Designing a minibinder against a putative pre-16S rRNA nuclease

The target was a putative pre-16S rRNA nuclease from Alphaproteobacteria.

Target sequence: MDATNPAELAQFADALQGSGRLLGIDLGTKTIGLAISDENWAISSPVRTIKRTKFTPDVQAMLEFATAERVSGIVIGLPLNMDGSEGPRAQSSRAFARNLSRLTELPIQLWDESLSTSEALEGVSAKKAAQMKADGKLDALAASLILQGCCDAMRALPPR

Starting binder sequence: MTKEELAKKLAELLRVMGLDEWAEAVAKEPSDDYINIQGYIEIRLDKGETVTKEDIVDEILESNGITDPEERARARERLLNDPAAALKEIYSR

Here is the predicted structure of the unmutated complex.
Amino acid sequence: MDATNPAELAQFADALQGSGRLLGIDLGTKTIGLAISDENWAISSPVRTIKRTKFTPDVQAMLEFATAERVSGIVIGLPLNMDGSEGPRAQSSRAFARNLSRLTELPIQLWDESLSTSEALEGVSAKKAAQMKADGKLDALAASLILQGCCDAMRALPPR
Amino acid sequence: MTKEELAKKLAELLRVMGLDEWAEAVAKEPSDDYINIQGYIEIRLDKGETVTKEDIVDEILESNGITDPEERARARERLLNDPAAALKEIYSR
């Protein structure tokens, strides 16, 4: 799983056979933000935020949602440093993905968070952003931005 | 959950496995990133697998991106022989 390898994105798309709903994950120290896409990778939507407790219960709740929504693949944000290097948060995200891969057969793609083409918070006041964070909506919105970036890239892949 | 609470939970798991020196080491040096090692161990035990000290060492090295063969060999030896010092060095980076 390599967020910067175009061949891995093509392999991810091939595993999905060209379509399928995706679950997007913004992985924080204390939270997991969730988003979901349509089957054709046109648009992503925020869902909710899970407060992290222990690995297995948190992931089981997430996978139950994925099953209920007929999710076909999982996209996990990779929070690189500003210079493109991996810090502790990125390493933690890779470890999460490895553990998750032991619990599901769904294909998993790491996605460089810096590859998103827009900031949902652009033009949002500091006051509104703080309210969204307090409501738990900011993490889910962040997950939707990550997922949308991946969806856009997958739609741009050459025909298979 | 705080990193102190997470360290305590991981230490409890390690003690159940009979790895008391490791349990003490992780309790002394809390880290938010212990959730991943806790998950690794829990998942494998839930599947009925045996988890060794060497398995935990290898997952720690992988989770922290220690992939250079010489650096990895040195870090592996330090984790096996002096886990408290090695964990502090790795998770304080």

All structures and binding effects described here were computed, not measured.

The first candidate, S63->V in binder helix 4, was predicted to bind better than the start. Both serine and valine only grazed target Q91, A95 and R98, and binder E42 lost its hydrogen bond to target T56, so the contacts did not explain the gain. This became the current lead.

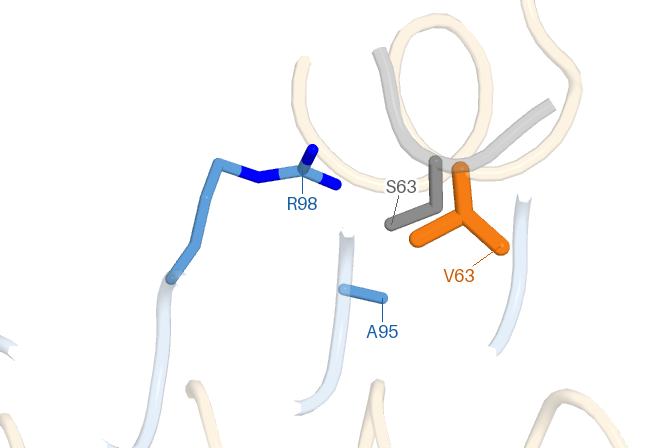
S63->V near target A95 and R98, with the old side chain gray, the new one orange and target residues blue. The close-ups each come from a single predicted structure, whose polar contacts are dashed; some don't hold up in repeat predictions, and the text doesn't count them.

With Y34->N in helix 3, predicted binding was essentially unchanged. Neither side chain made steady contact with the target, and a new hydrogen bond from binder D33 to target S92 brought no evident benefit. The change was not kept.

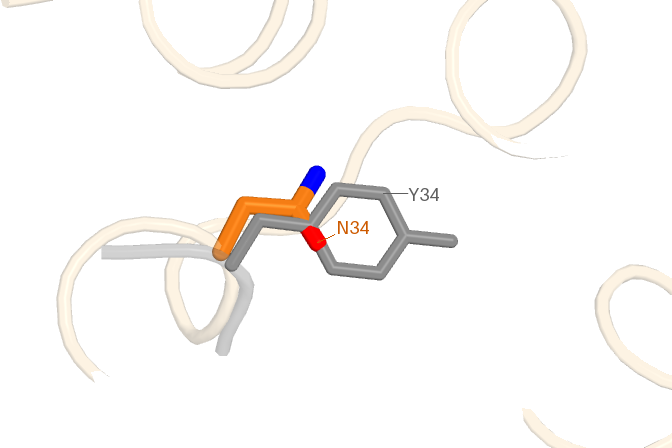
Y34->N, with no target residue close enough to be drawn.

The pair I35->M and Y40->H, both in helix 3, came out behind in the prediction. Methionine added target T53 and K54 to isoleucine's contacts with R52 and F55, and binder E62 gained a salt bridge to target R98. However, tyrosine had rested against target R102, whereas histidine only brushed N99. That loss may have outweighed the gains, but neither change was tested alone. Both were dropped.

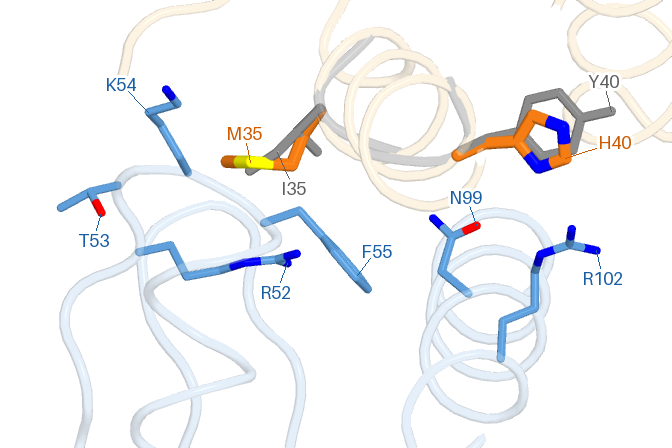
I35->M and Y40->H with target R52, T53, K54, F55, N99 and R102.

Combining E42->A in helix 3 with N64->S in helix 4 was predicted to be strongly deleterious, leaving no reliable bound arrangement. In the current lead, these residues had only lightly touched target K54 and Q91, respectively. Such slight contacts did not account for so large a loss, and the pair was discarded.

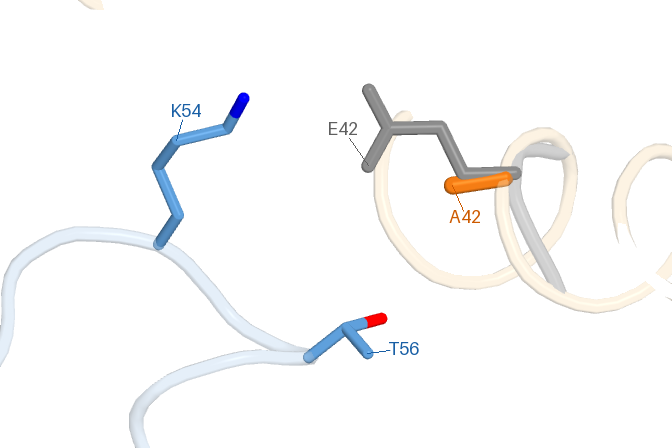
E42->A laid onto the earlier design's pose, beside target K54 and T56.

G39->N with I43->V, both in helix 3, was predicted to bind far worse, and the binder could not be placed with confidence. Glycine had lain just beside target F55 and N99, while isoleucine had nestled against F55, N99, R102 and L103. Asparagine may have crowded a tight spot, or the shorter valine may have left a hydrophobic patch poorly filled. Neither was kept.

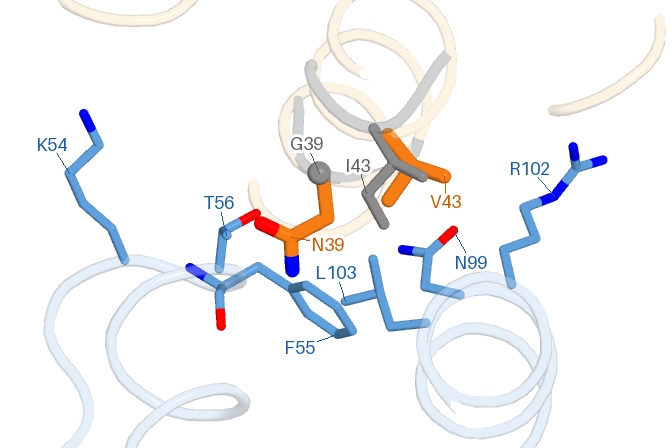
G39->N and I43->V laid onto the earlier design's pose, among target K54, F55, T56, N99, R102 and L103.

Predicted binding was improved by K9->E in helix 1 together with R44->K in helix 3. Binder K9 had made no steady target contact, but glutamate formed a salt bridge with target K54. Binder R44 had sat near the like-charged target R102, whereas lysine had no steady contact in this model. Binder E42 also regained its hydrogen bond to target T56. Better charge matching was a plausible cause, though neither change could be credited alone. Both entered the current lead.

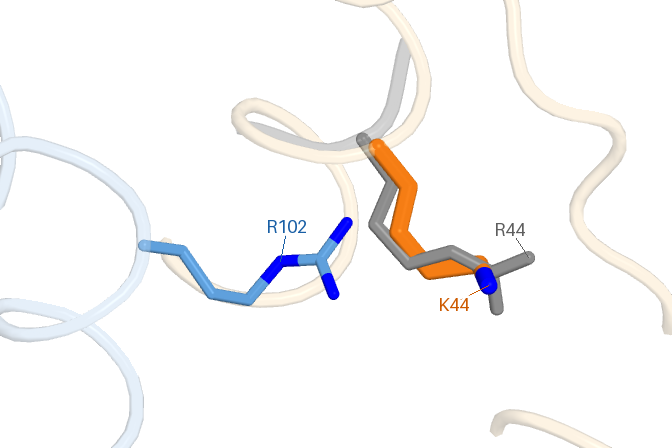
R44->K beside target R102.

K47->E in helix 3 was predicted to be neutral. Lysine's hydrogen bond to the backbone of target R102 gave way to a salt bridge with the same residue, apparently an even trade. Elsewhere, binder M1 gained a backbone hydrogen bond to target R52, and binder D32 met target T29. The current lead retained lysine.

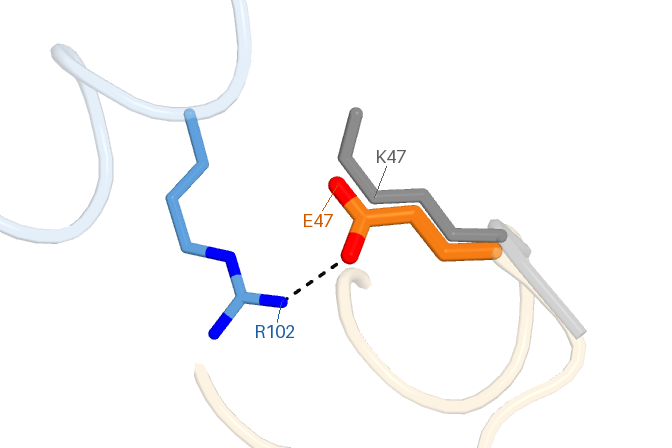
K47->E beside target R102.

E42->Q in helix 3 also came out about level in the prediction. Glutamate had hydrogen-bonded to target T56, which glutamine scarcely reached. Neither that bond nor the negative charge therefore seemed essential. Glutamate stayed.

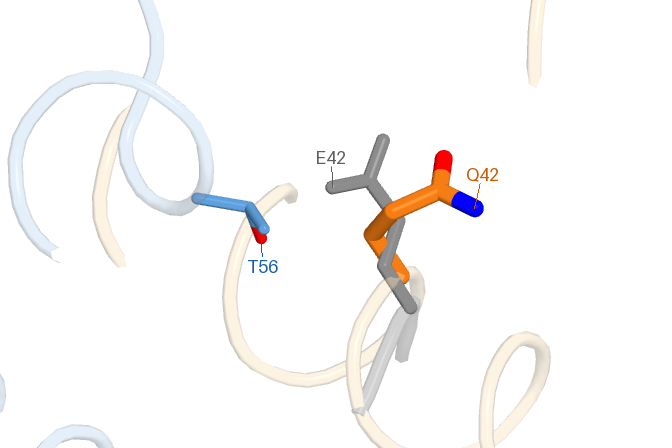
E42->Q beside target T56.

With K47->D, predicted binding was sharply reduced. No dependable complex emerged to show what replaced lysine's hydrogen bond to the backbone of target R102. Since glutamate had been tolerated, negative charge alone was an unlikely cause. Aspartate is shorter and less favorable in helices, so reach or helix stability may have mattered. It was set aside.

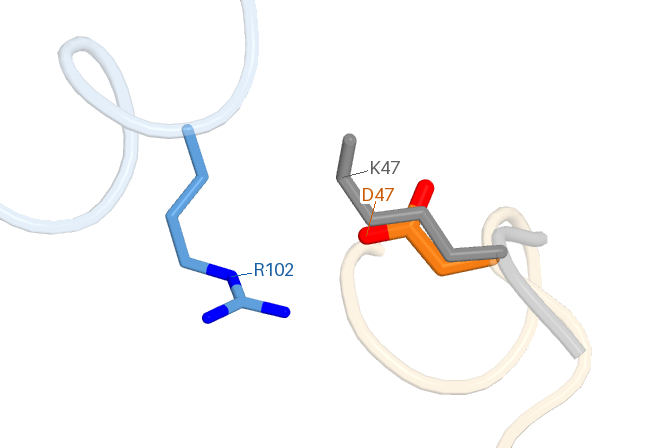
K47->D laid onto the earlier design's pose, beside target R102.

The candidate carrying I43->N in helix 3 and E62->T in helix 4 fell far behind in the prediction, with no trustworthy binding geometry. Isoleucine had packed against target F55, N99 and L103, and glutamate against target R98. Polar asparagine would be a poor match for phenylalanine and leucine, although the threonine may also have contributed. Both changes were dropped.

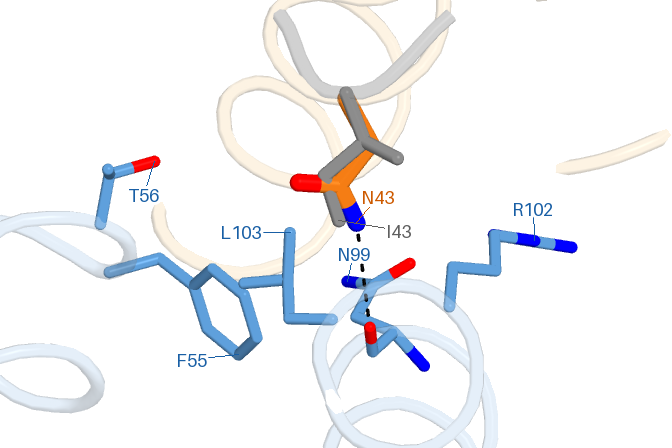
I43->N among target F55, T56, N99, R102 and L103.

Y40->S in helix 3, paired with G65->H in the loop after helix 4, was predicted to bind much worse, and its placement was uncertain. Tyrosine had only skimmed target N99, and glycine target Q91, so lost contacts explained little. Glycine permits backbone turns that other residues resist, and replacing it may have strained the loop, but the changes were not separated. Neither was carried forward.

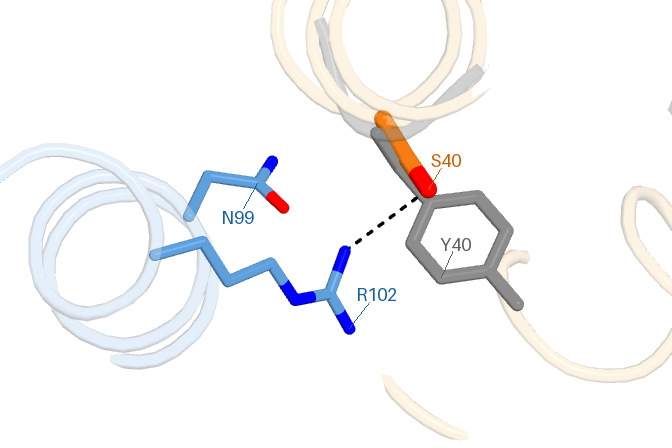
Y40->S near target N99 and R102.

E9->Q in helix 1 left predicted binding about the same. Glutamine still lay against target K54, though without the salt bridge. Binder I35 picked up contact with target R52, while binder E42 lost its bond to target T56. This suggested that the salt bridge alone had not produced the earlier gain. The current lead kept E9.

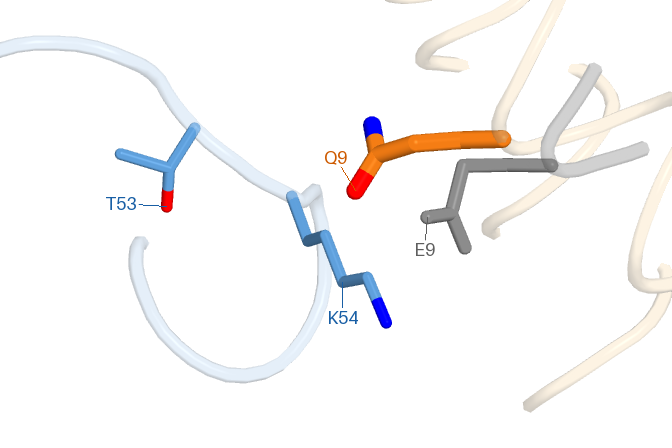
E9->Q beside target T53 and K54.

E62->D in helix 4 was predicted to be neutral. Glutamate had leaned on target R98, which the shorter aspartate hardly touched, so close packing there appeared dispensable. The change was not adopted.

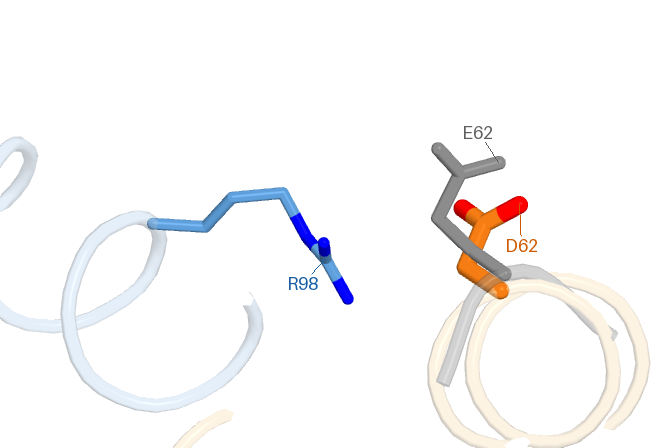
E62->D beside target R98.

N36->Q with Y40->F, both in helix 3, was predicted to be highly deleterious. Asparagine had hydrogen-bonded to both the side chain and backbone of target S92. Glutamine lost those bonds, although it kept the contact with target A95 and the backbone bond to N99, reached F96 and bonded again to N99. Phenylalanine settled against target R102, where tyrosine had only grazed N99, and binder E59 gained a salt bridge to target R102. The longer amide may have been unable to fit S92, but its effect was not isolated. The pair was discarded.

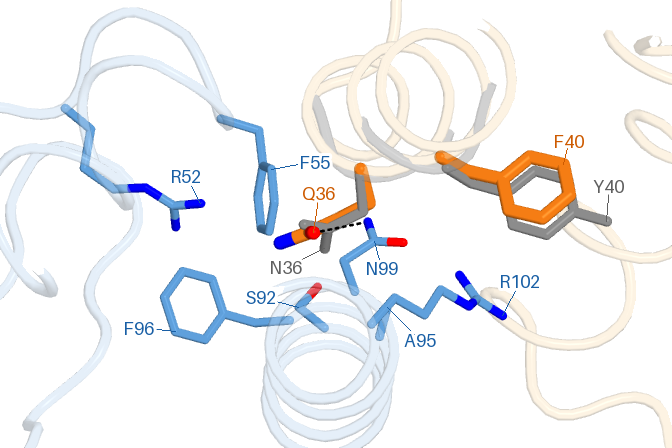
N36->Q and Y40->F with target R52, F55, S92, A95, F96, N99 and R102.

I35->Y in helix 3 came out ahead in the prediction. Isoleucine had contacted target K54 and F55. Tyrosine kept both, extended to R52, D58 and F96, and hydrogen-bonded to D58. Its ring and hydroxyl probably suited this mixture of aromatic and charged residues. Binder M1 also gained a backbone hydrogen bond to target R52, while binder E9 and N36 packed against target K54 and F96, respectively. The change was kept.

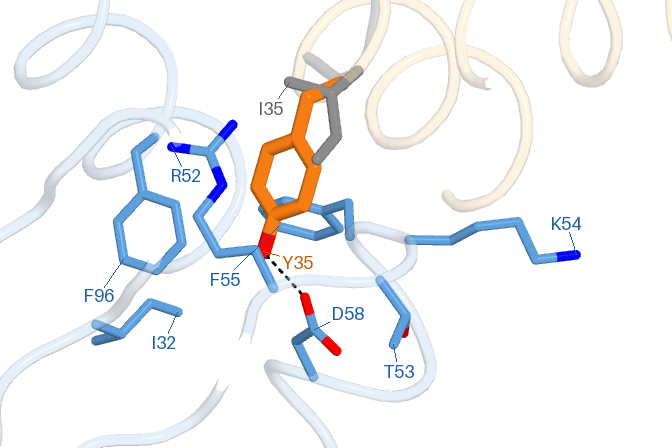
I35->Y among target I32, R52, T53, K54, F55, D58 and F96.

That candidate was the best overall. Carrying K9->E, I35->Y, R44->K and S63->V, it was predicted to bind far better than the start, with a confidently modelled interface.

Final binder sequence: MTKEELAKELAELLRVMGLDEWAEAVAKEPSDDYYNIQGYIEIKLDKGETVTKEDIVDEILEVNGITDPEERARARERLLNDPAAALKEIYSR

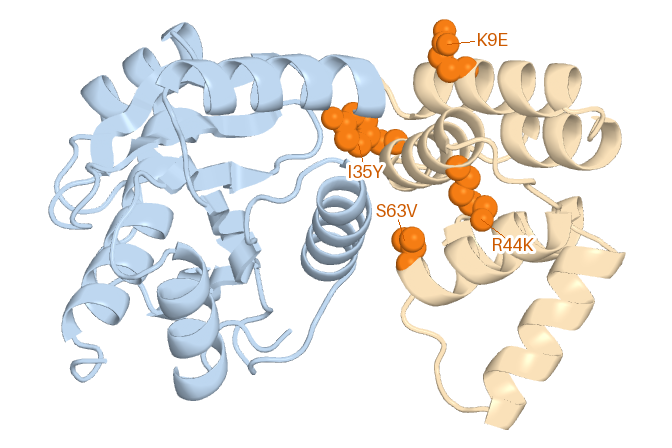
The final complex, with the target pale blue, the binder pale orange and side chains that differ from the start as orange spheres.

The predictions favored an interface carried by binder helix 3. Its clearest preference was tyrosine at 35, reaching target F55 and F96 and bonding to D58. They also supported keeping asparagine at 36 for target S92, hydrophobic isoleucine at 43 for target F55 and L103, glycine at 39 and 65, and tyrosine at 40, although these were replaced only in pairs.

Around that core, the predictions favored valine at binder 63 and accepted glutamate or glutamine at 9 and 42, near target K54 and T56. In the final model, binder E49 and E59 paired with target R102 and R98, but binder K44 lay near R102, so like-charge proximity had not been eliminated. Position 47 accepted a long side chain, lysine or glutamate. The predictions argued against aspartate there and, more tentatively, against a smaller or polar residue at 43, a longer amide at 36, and shortening 42 and 64 together.